Reshaping a nanobody against a rhodanese-related sulfurtransferase

The surface our nanobody covers runs from a loop at the target's N-terminus, across hydrophobic side chains and a short strand, to a neighbouring helix. The target is a rhodanese-related sulfurtransferase from Bacillota. Every structure here comes from a model, and every effect on binding is computed rather than measured.

Here is the target: MGLFNLFKHVDINAEVEAMKAIENAVLLDVRSKEEYLGGHIPGSKNVPVENIEKVVDVIADKNTPVFVYCLRGSRSASAVSAMEKMGYTNAKSIGGIVSYKGKTVIGSN

And here is the starting nanobody: DVQLVESGGGLVQAGGSLRLSCAASGFIIIIFPIYWGRQAPGKGREWVSGISSFGGDTAYASSVKGRFTISRDNAKNTLYLQMNNLKPEDTALYYCAKQKGSSYSTKIDFGMSYWGQGTQVTVSS

Co-folded model of the target and the binder:
Amino acid sequence: MGLFNLFKHVDINAEVEAMKAIENAVLLDVRSKEEYLGGHIPGSKNVPVENIEKVVDVIADKNTPVFVYCLRGSRSASAVSAMEKMGYTNAKSIGGIVSYKGKTVIGSN
Amino acid sequence: DVQLVESGGGLVQAGGSLRLSCAASGFIIIIFPIYWGRQAPGKGREWVSGISSFGGDTAYASSVKGRFTISRDNAKNTLYLQMNNLKPEDTALYYCAKQKGSSYSTKIDFGMSYWGQGTQVTVSS
């Protein structure tokens, strides 16, 4: 009871919509390559969380607003923590694709 | 790097008003939840008010609810706290803060936050 409703878990549907107003924002899928190829949010880039250090090759500007998702939210939280230590100060976890209600696409995009 | 710089504190009489500002740099303020905390002399830090990502929700500690209003100006990347009907108990160092890492926890961890140097508010009776 009290303050926790303010900081409740982020709704991935609202976040994907809201990021459209943020200049140069990137949607980042940190699931495995196989999961990504099997269906992902359109326009997202893929860097599996176990290889998150390679995000520097995908998003060179560390000021980039990065909205990070995975399957259920735990991998994206881990990825954001690692990215912050690497200097990505505008990275945030937006939860998991299991809660995403929009269209997805198959294949490498 | 992430920096937060507070201003607008001062000495006011009980019943008076102040508006605090928190200028943020190194991150985009609208995409994160941001909060105000305070620390009175010899006491621990306490949470005062917070605003959600994209500004959909605000919350206040019971001791300030109805008197304080949090807001932000996204174009200026700045957080505000309007403090009305100030009481001597509001005397404290006020600071703004952002949680480190992925902050989808429902609990604020002051040890895992970026915060500024603070701005002193002193309310005389």
């Amino acid at each position: 009871m009290g303050l926790f409703n303010l900081f409740k878990h982020v709704d991935i549907n609202a976040e994907v919509e809201a990021m459209k107003a943020i200049e140069n924002a990137v949607l980042l899928d940190v699931r495995s390559k196989e999961e990504y190829l099997g269906g992902h949010i359109p326009g997202s880039k893929n860097v599996p969380v176990e290889n998150i250090e390679k995000v520097v090759d995908v998003i060179a500007d560390k000021n980039t607003p990065v909205f990070v998702y995975c399957l259920r939210g735990s991998r994206s939280a881990s990825a954001v923590s690692a990215m912050e230590k690497m200097g990505y100060t505008n990275a945030k976890s937006i939860g998991g694709i299991v809660s995403y209600k929009g269209k997805t696409v198959i294949g490498s995009n | 790097d992430v920096q937060l710089v507070e201003s607008g504190g001062g000495l006011v009489q009980a019943g008076g008003s102040l508006r605090l500002s928190c200028a943020a740099s190194g991150f985009i303020i609208i995409i994160f939840p941001i909060y105000w905390g305070r620390q009175a002399p010899g006491k621990g830090r306490e949470w005062v008010s917070g605003i959600s990502s994209f500004g959909g929700d605000t919350a206040y500690a019971s001791s300030v609810k109805g008197r304080f209003t949090i807001s932000r100006d996204n174009a200026k990347n700045t957080l505000y706290l309007q403090m009305n009907n100030l009481k001597p108990e509001d005397t404290a160092l006020y600071y703004c803060a952002k949680q480190k890492g992925s902050s989808y926890s429902t609990k604020i961890d002051f040890g895992m936050s970026y915060w500024g140097q603070g701005t002193q508010v002193t309310v005389s009776s």

Numbering runs sequentially along each chain, without an antibody scheme. Every change is made to the binder, in the best design so far, which we call the parent sequence.

1. We begin with F54->Q in CDR2 and K100->R in CDR3. F54 rests against target A18, I22 and F67, while K100 grazes target E84. The predicted binding outlook is neutral, so we keep the parent sequence. Q54 retains only A18, and R100 still just brushes E84. In this pairing, the aromatic ring seems dispensable.

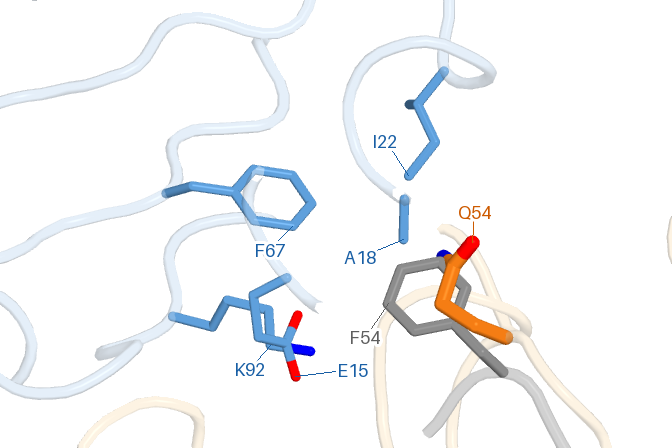
Binder F54->Q near target A18, I22 and F67, with the old side chain gray, the new one orange and target residues blue. Only one of the repeated predictions is pictured each time, with dashes for its possible hydrogen bonds; some don't hold up in repeat predictions, and the text doesn't count them.

2. Next come I51->M in CDR2 and K100->S, where the old residues skim target L6 and E84, respectively. The computed outcome is an improvement, and both changes carry forward. M51 only grazes target F7, but S100 hydrogen-bonds to E84 as binder Y114 lets go of it, and binder G101 gains a backbone-to-backbone bond with target S93. A small serine may let the loop settle closer, though we cannot separate the two changes.

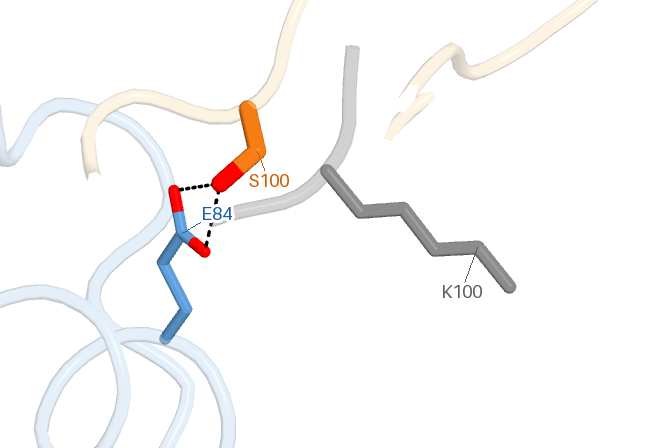
Binder K100->S beside target E84.

3. Now take I31->Y in CDR1 and T58->Y in CDR2. I31 lies against target P65 and F67, with a backbone hydrogen bond to K92; T58 has no lasting contact. Predicted affinity falls sharply, and the parent sequence stays. Y31 keeps the bond and touches I22, P65 and N90, but loses F67, while binder S53 loses its own bond to K92. The ring at 31 may be too bulky.

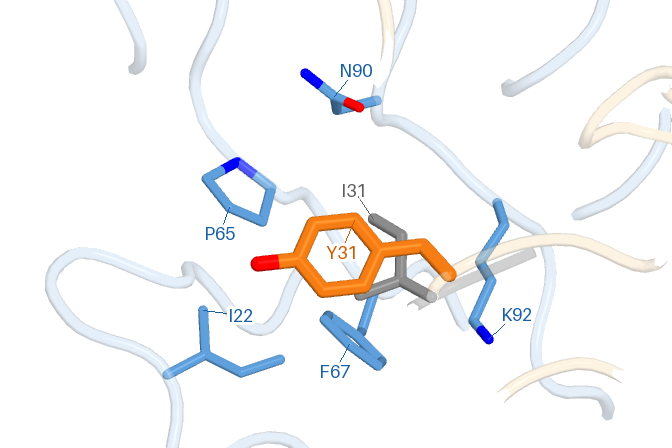
Binder I31->Y among target I22, P65, F67, N90 and K92.

4. This variant combines T58->W with T106->H in CDR3. T58 has no steady partner, while T106 touches target F7 and K8. The modelled outlook is neutral, so neither is kept. W58 brushes F7, and H106 adds target H9 and a hydrogen bond to N5. Extra contacts with this loop apparently bring little.

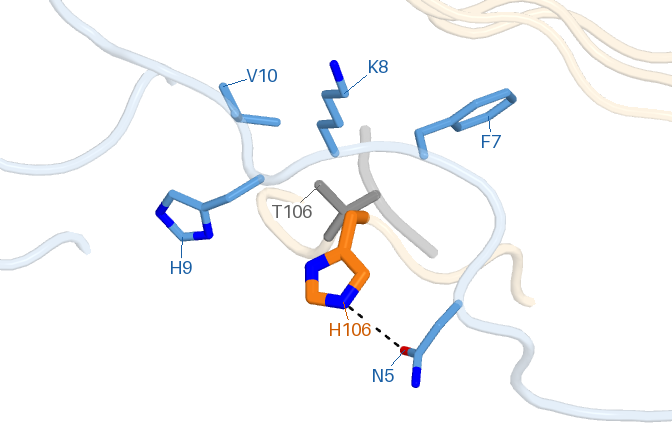
Binder T106->H along target N5, F7, K8 and H9.

5. With I108->V we shorten a CDR3 side chain that leans on target L3. The predicted outcome is essentially no change, and the parent sequence stands. V108 has no steady contact, suggesting that touching L3 matters little.

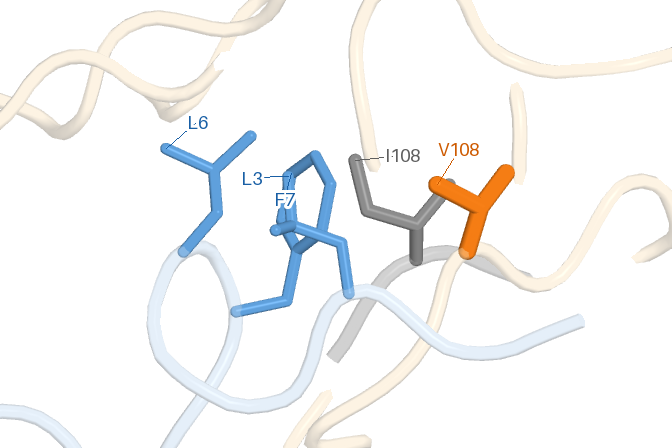
Binder I108->V near target L3, L6 and F7.

6. Consider the CDR2 pair S53->Y and F54->I. S53 hydrogen-bonds to target K92, and F54 covers target A18, I22 and F67. Computed affinity drops steeply, so we discard both. Y53 bonds to target E15 instead, I54 touches only A18, and binder I31 loses F67. Since glutamine at 54 gives up the same contacts without evident cost, the large tyrosine or isoleucine's branched shape may be responsible.

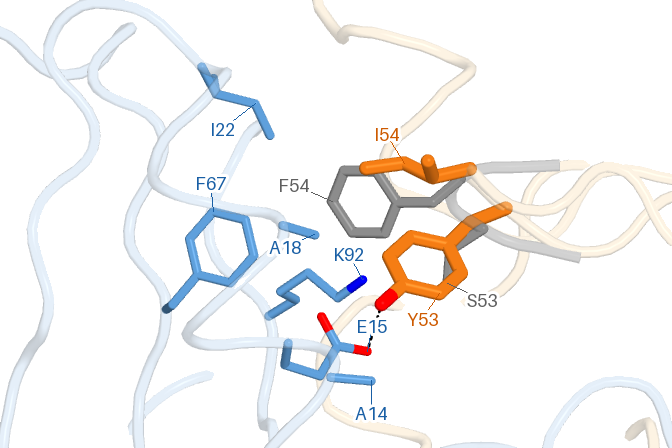
Binder S53->Y and F54->I near target E15, A18, F67 and K92.

7. Here we pair I31->S with D57->M in CDR2. I31 sits on target P65 and F67, while D57 has no stable partner. The predicted outlook is strongly negative, and neither carries forward. S31 keeps only the backbone bond to target K92, M57 skims target M1 and L6, and binder S53 loses its K92 bond. Serine is plausibly too small and polar for this hydrophobic patch.

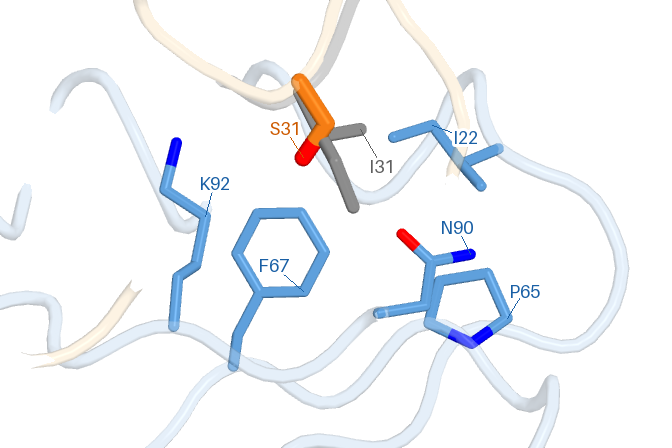
Binder I31->S facing target I22, P65, F67 and K92.

8. We turn to P33->F in CDR1 and Y104->G in CDR3. P33 meets target F7, and Y104 meets target V10 and G73. The modelled outcome is better binding, and both join the parent sequence. F33 stays on F7, which binder A59 now touches too, while G104 only brushes target V10 and S93. Aromatic packing or a freer CDR3 could explain the gain; neither change is tested alone.

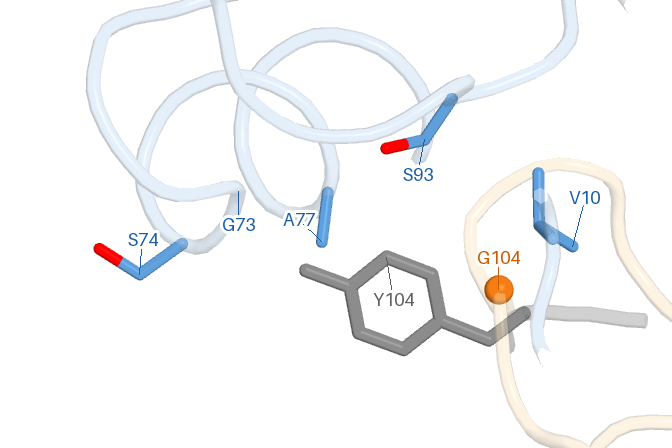
Binder Y104->G near target V10, G73 and S93.

9. The single change I31->D replaces a side chain now nestled among target I22, P65, F67 and K92. Predicted affinity decreases greatly, so isoleucine stays. The model finds no reliable placement for this variant, leaving no new contacts to read. Burying a charge among hydrophobic residues is the likely cost.

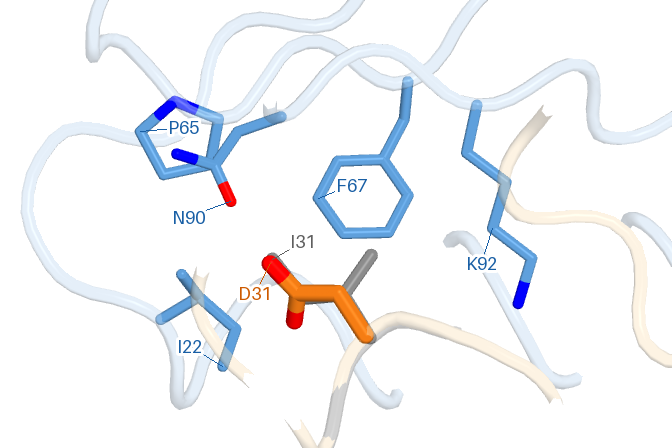
Binder I31->D, laid onto the earlier design's pose, near target I22, P65, F67 and K92.

10. What about G101->K in CDR3? The glycine's backbone hydrogen-bonds to target E84 and S93. The computed outlook is strongly negative, and we keep glycine. K101 loses both bonds and merely grazes target S81 and E84, while binder S102 comes off target V80. There is probably no room for a long side chain, even one opposite in charge to E84.

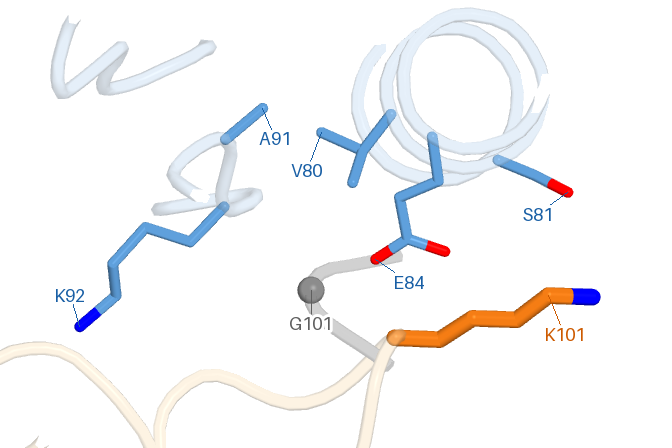
Binder G101->K near target V80, S81 and E84.

11. Now we try F32->T in CDR1 with F54->N. F32 lies on target N90 and A91, and F54 on target E15, A18, I22 and F67. The predicted outcome is a large decline, leaving the parent sequence in place. No trustworthy bound arrangement emerges. Losing both rings may remove too much hydrophobic surface, but we cannot apportion the blame.

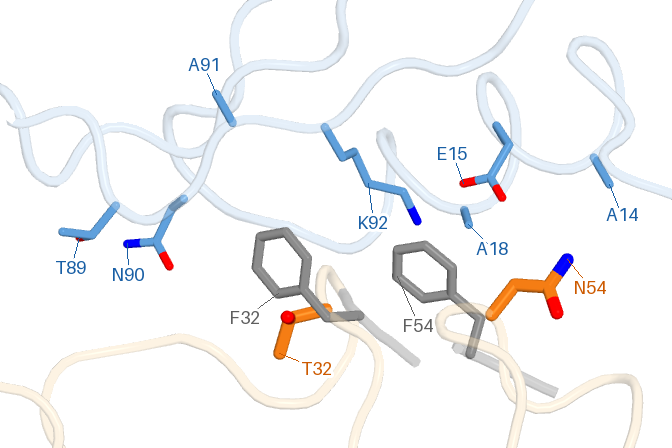
Binder F32->T and F54->N with target E15, A18, N90 and A91.

12. S105->E puts a charge at a CDR3 position with no steady target contact. Relative to the parent sequence, predicted affinity increases, and we adopt the change. E105 rests on target V10 and forms a salt bridge with target K92. These gains presumably outweigh repulsion from target E15 nearby.

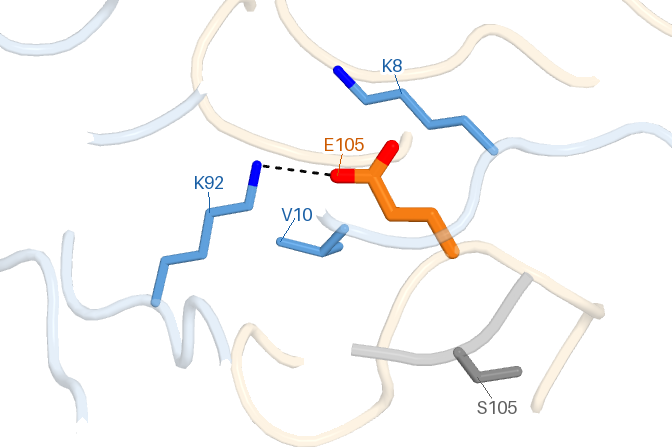
Binder S105->E near target K8, V10 and K92.

13. Next door, T106->L replaces a threonine that now touches target H9. The expected effect on binding is neutral, so threonine remains. L106 contacts target K8 and H9 and bonds backbone to backbone with L6. As with histidine, the added contacts yield no clear gain, perhaps because this target loop is flexible.

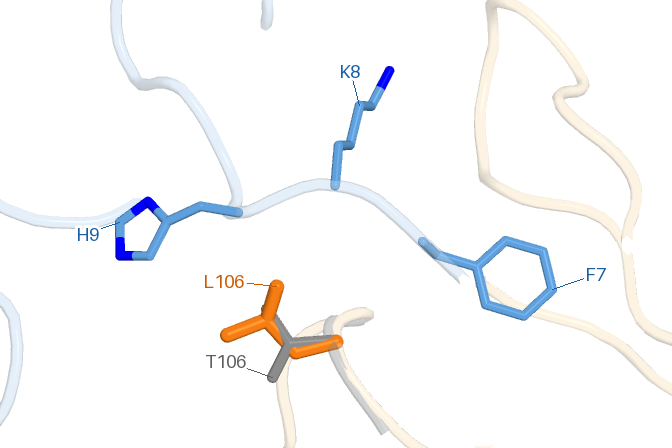
Binder T106->L beside target F7, K8 and H9.

14. This variant carries G101->H and Y114->R, both in CDR3. G101 bonds to target E84 and S93, while Y114 hardly reaches E84. The computed outcome is a steep decline, and both are dropped. R114 gains a salt bridge to E84, but H101 trades both backbone bonds for contact with target A77, and binder S102 loses target V80 and S81. That echoes lysine at 101 and again suggests crowding.

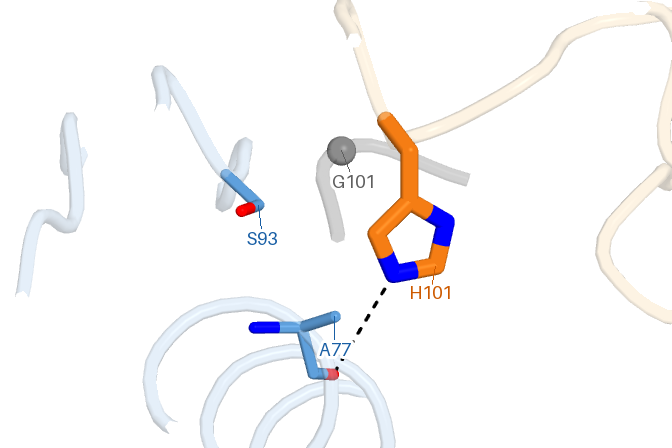
Binder G101->H near target A77 and S93, with the old binder laid onto the new pose.

15. Staying in CDR3, we make T106->S and K107->Q. T106 touches target H9, and K107 skims target F4 and F7. Modelled affinity is about maintained, and the parent sequence holds. S106 bonds backbone to backbone with target K8, Q107 bonds to the backbone of target G2, and binder E105 loses target V10. This stretch seems able to swap contacts at little cost.

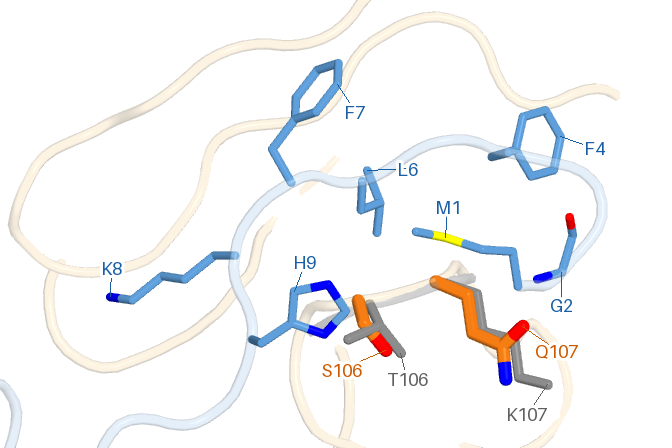
Binder T106->S and K107->Q along target G2, F4, F7, K8 and H9.

16. Take F27->K in CDR1 with F54->M. F27 brushes target T89 and N90, and F54 covers target E15, A18, I22 and F67. The predicted outlook is strongly negative, so neither is kept. K27 grazes I22, M54 retains only A18, and binder G26 loses its backbone bond to T89. Given the tolerated glutamine at 54, a disturbed CDR1 may contribute, though this pair cannot prove it.

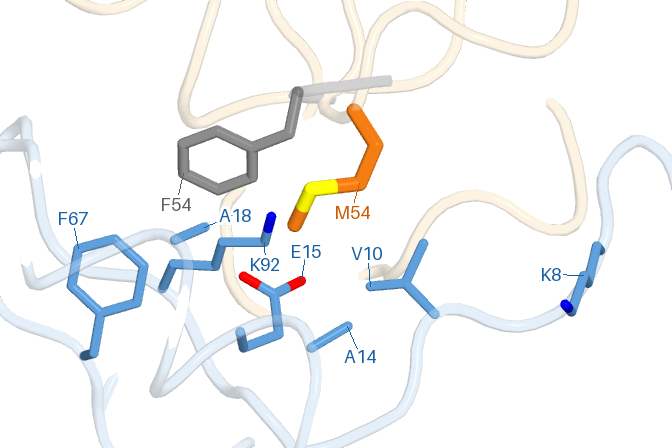
Binder F54->M near target E15, A18 and F67.

Our best design carries P33->F, I51->M, K100->S, Y104->G and S105->E. It is predicted to bind far better than the start, with a confidently modelled interface.

Its sequence is: DVQLVESGGGLVQAGGSLRLSCAASGFIIIIFFIYWGRQAPGKGREWVSGMSSFGGDTAYASSVKGRFTISRDNAKNTLYLQMNNLKPEDTALYYCAKQSGSSGETKIDFGMSYWGQGTQVTVSS

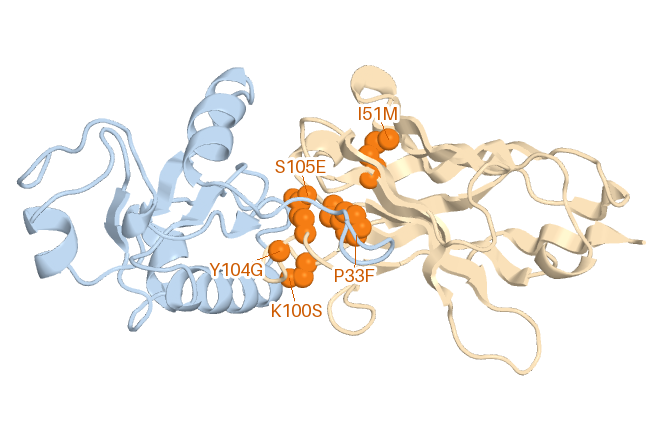
The whole final complex, with the target pale blue, the binder pale orange and side chains that differ from the start as orange spheres.

So what does this target want? The predictions favor a medium-sized hydrophobic side chain at binder position 31, against target I22 and F67, and glycine at 101, whose backbone bonds to target E84 and S93. They favor glutamate at 105 to pair with target K92. With less certainty, they support small hydrogen-bonding serines at 53 and 100, phenylalanines at 32, 33 and 54, and glycine at 104. Binder positions 106 to 108 look tolerant but offer little gain. The predictions argue against a charge at 31, and probably a small polar or bulky residue there too, against large side chains at 101, and against removing the rings at 32 and 54 together.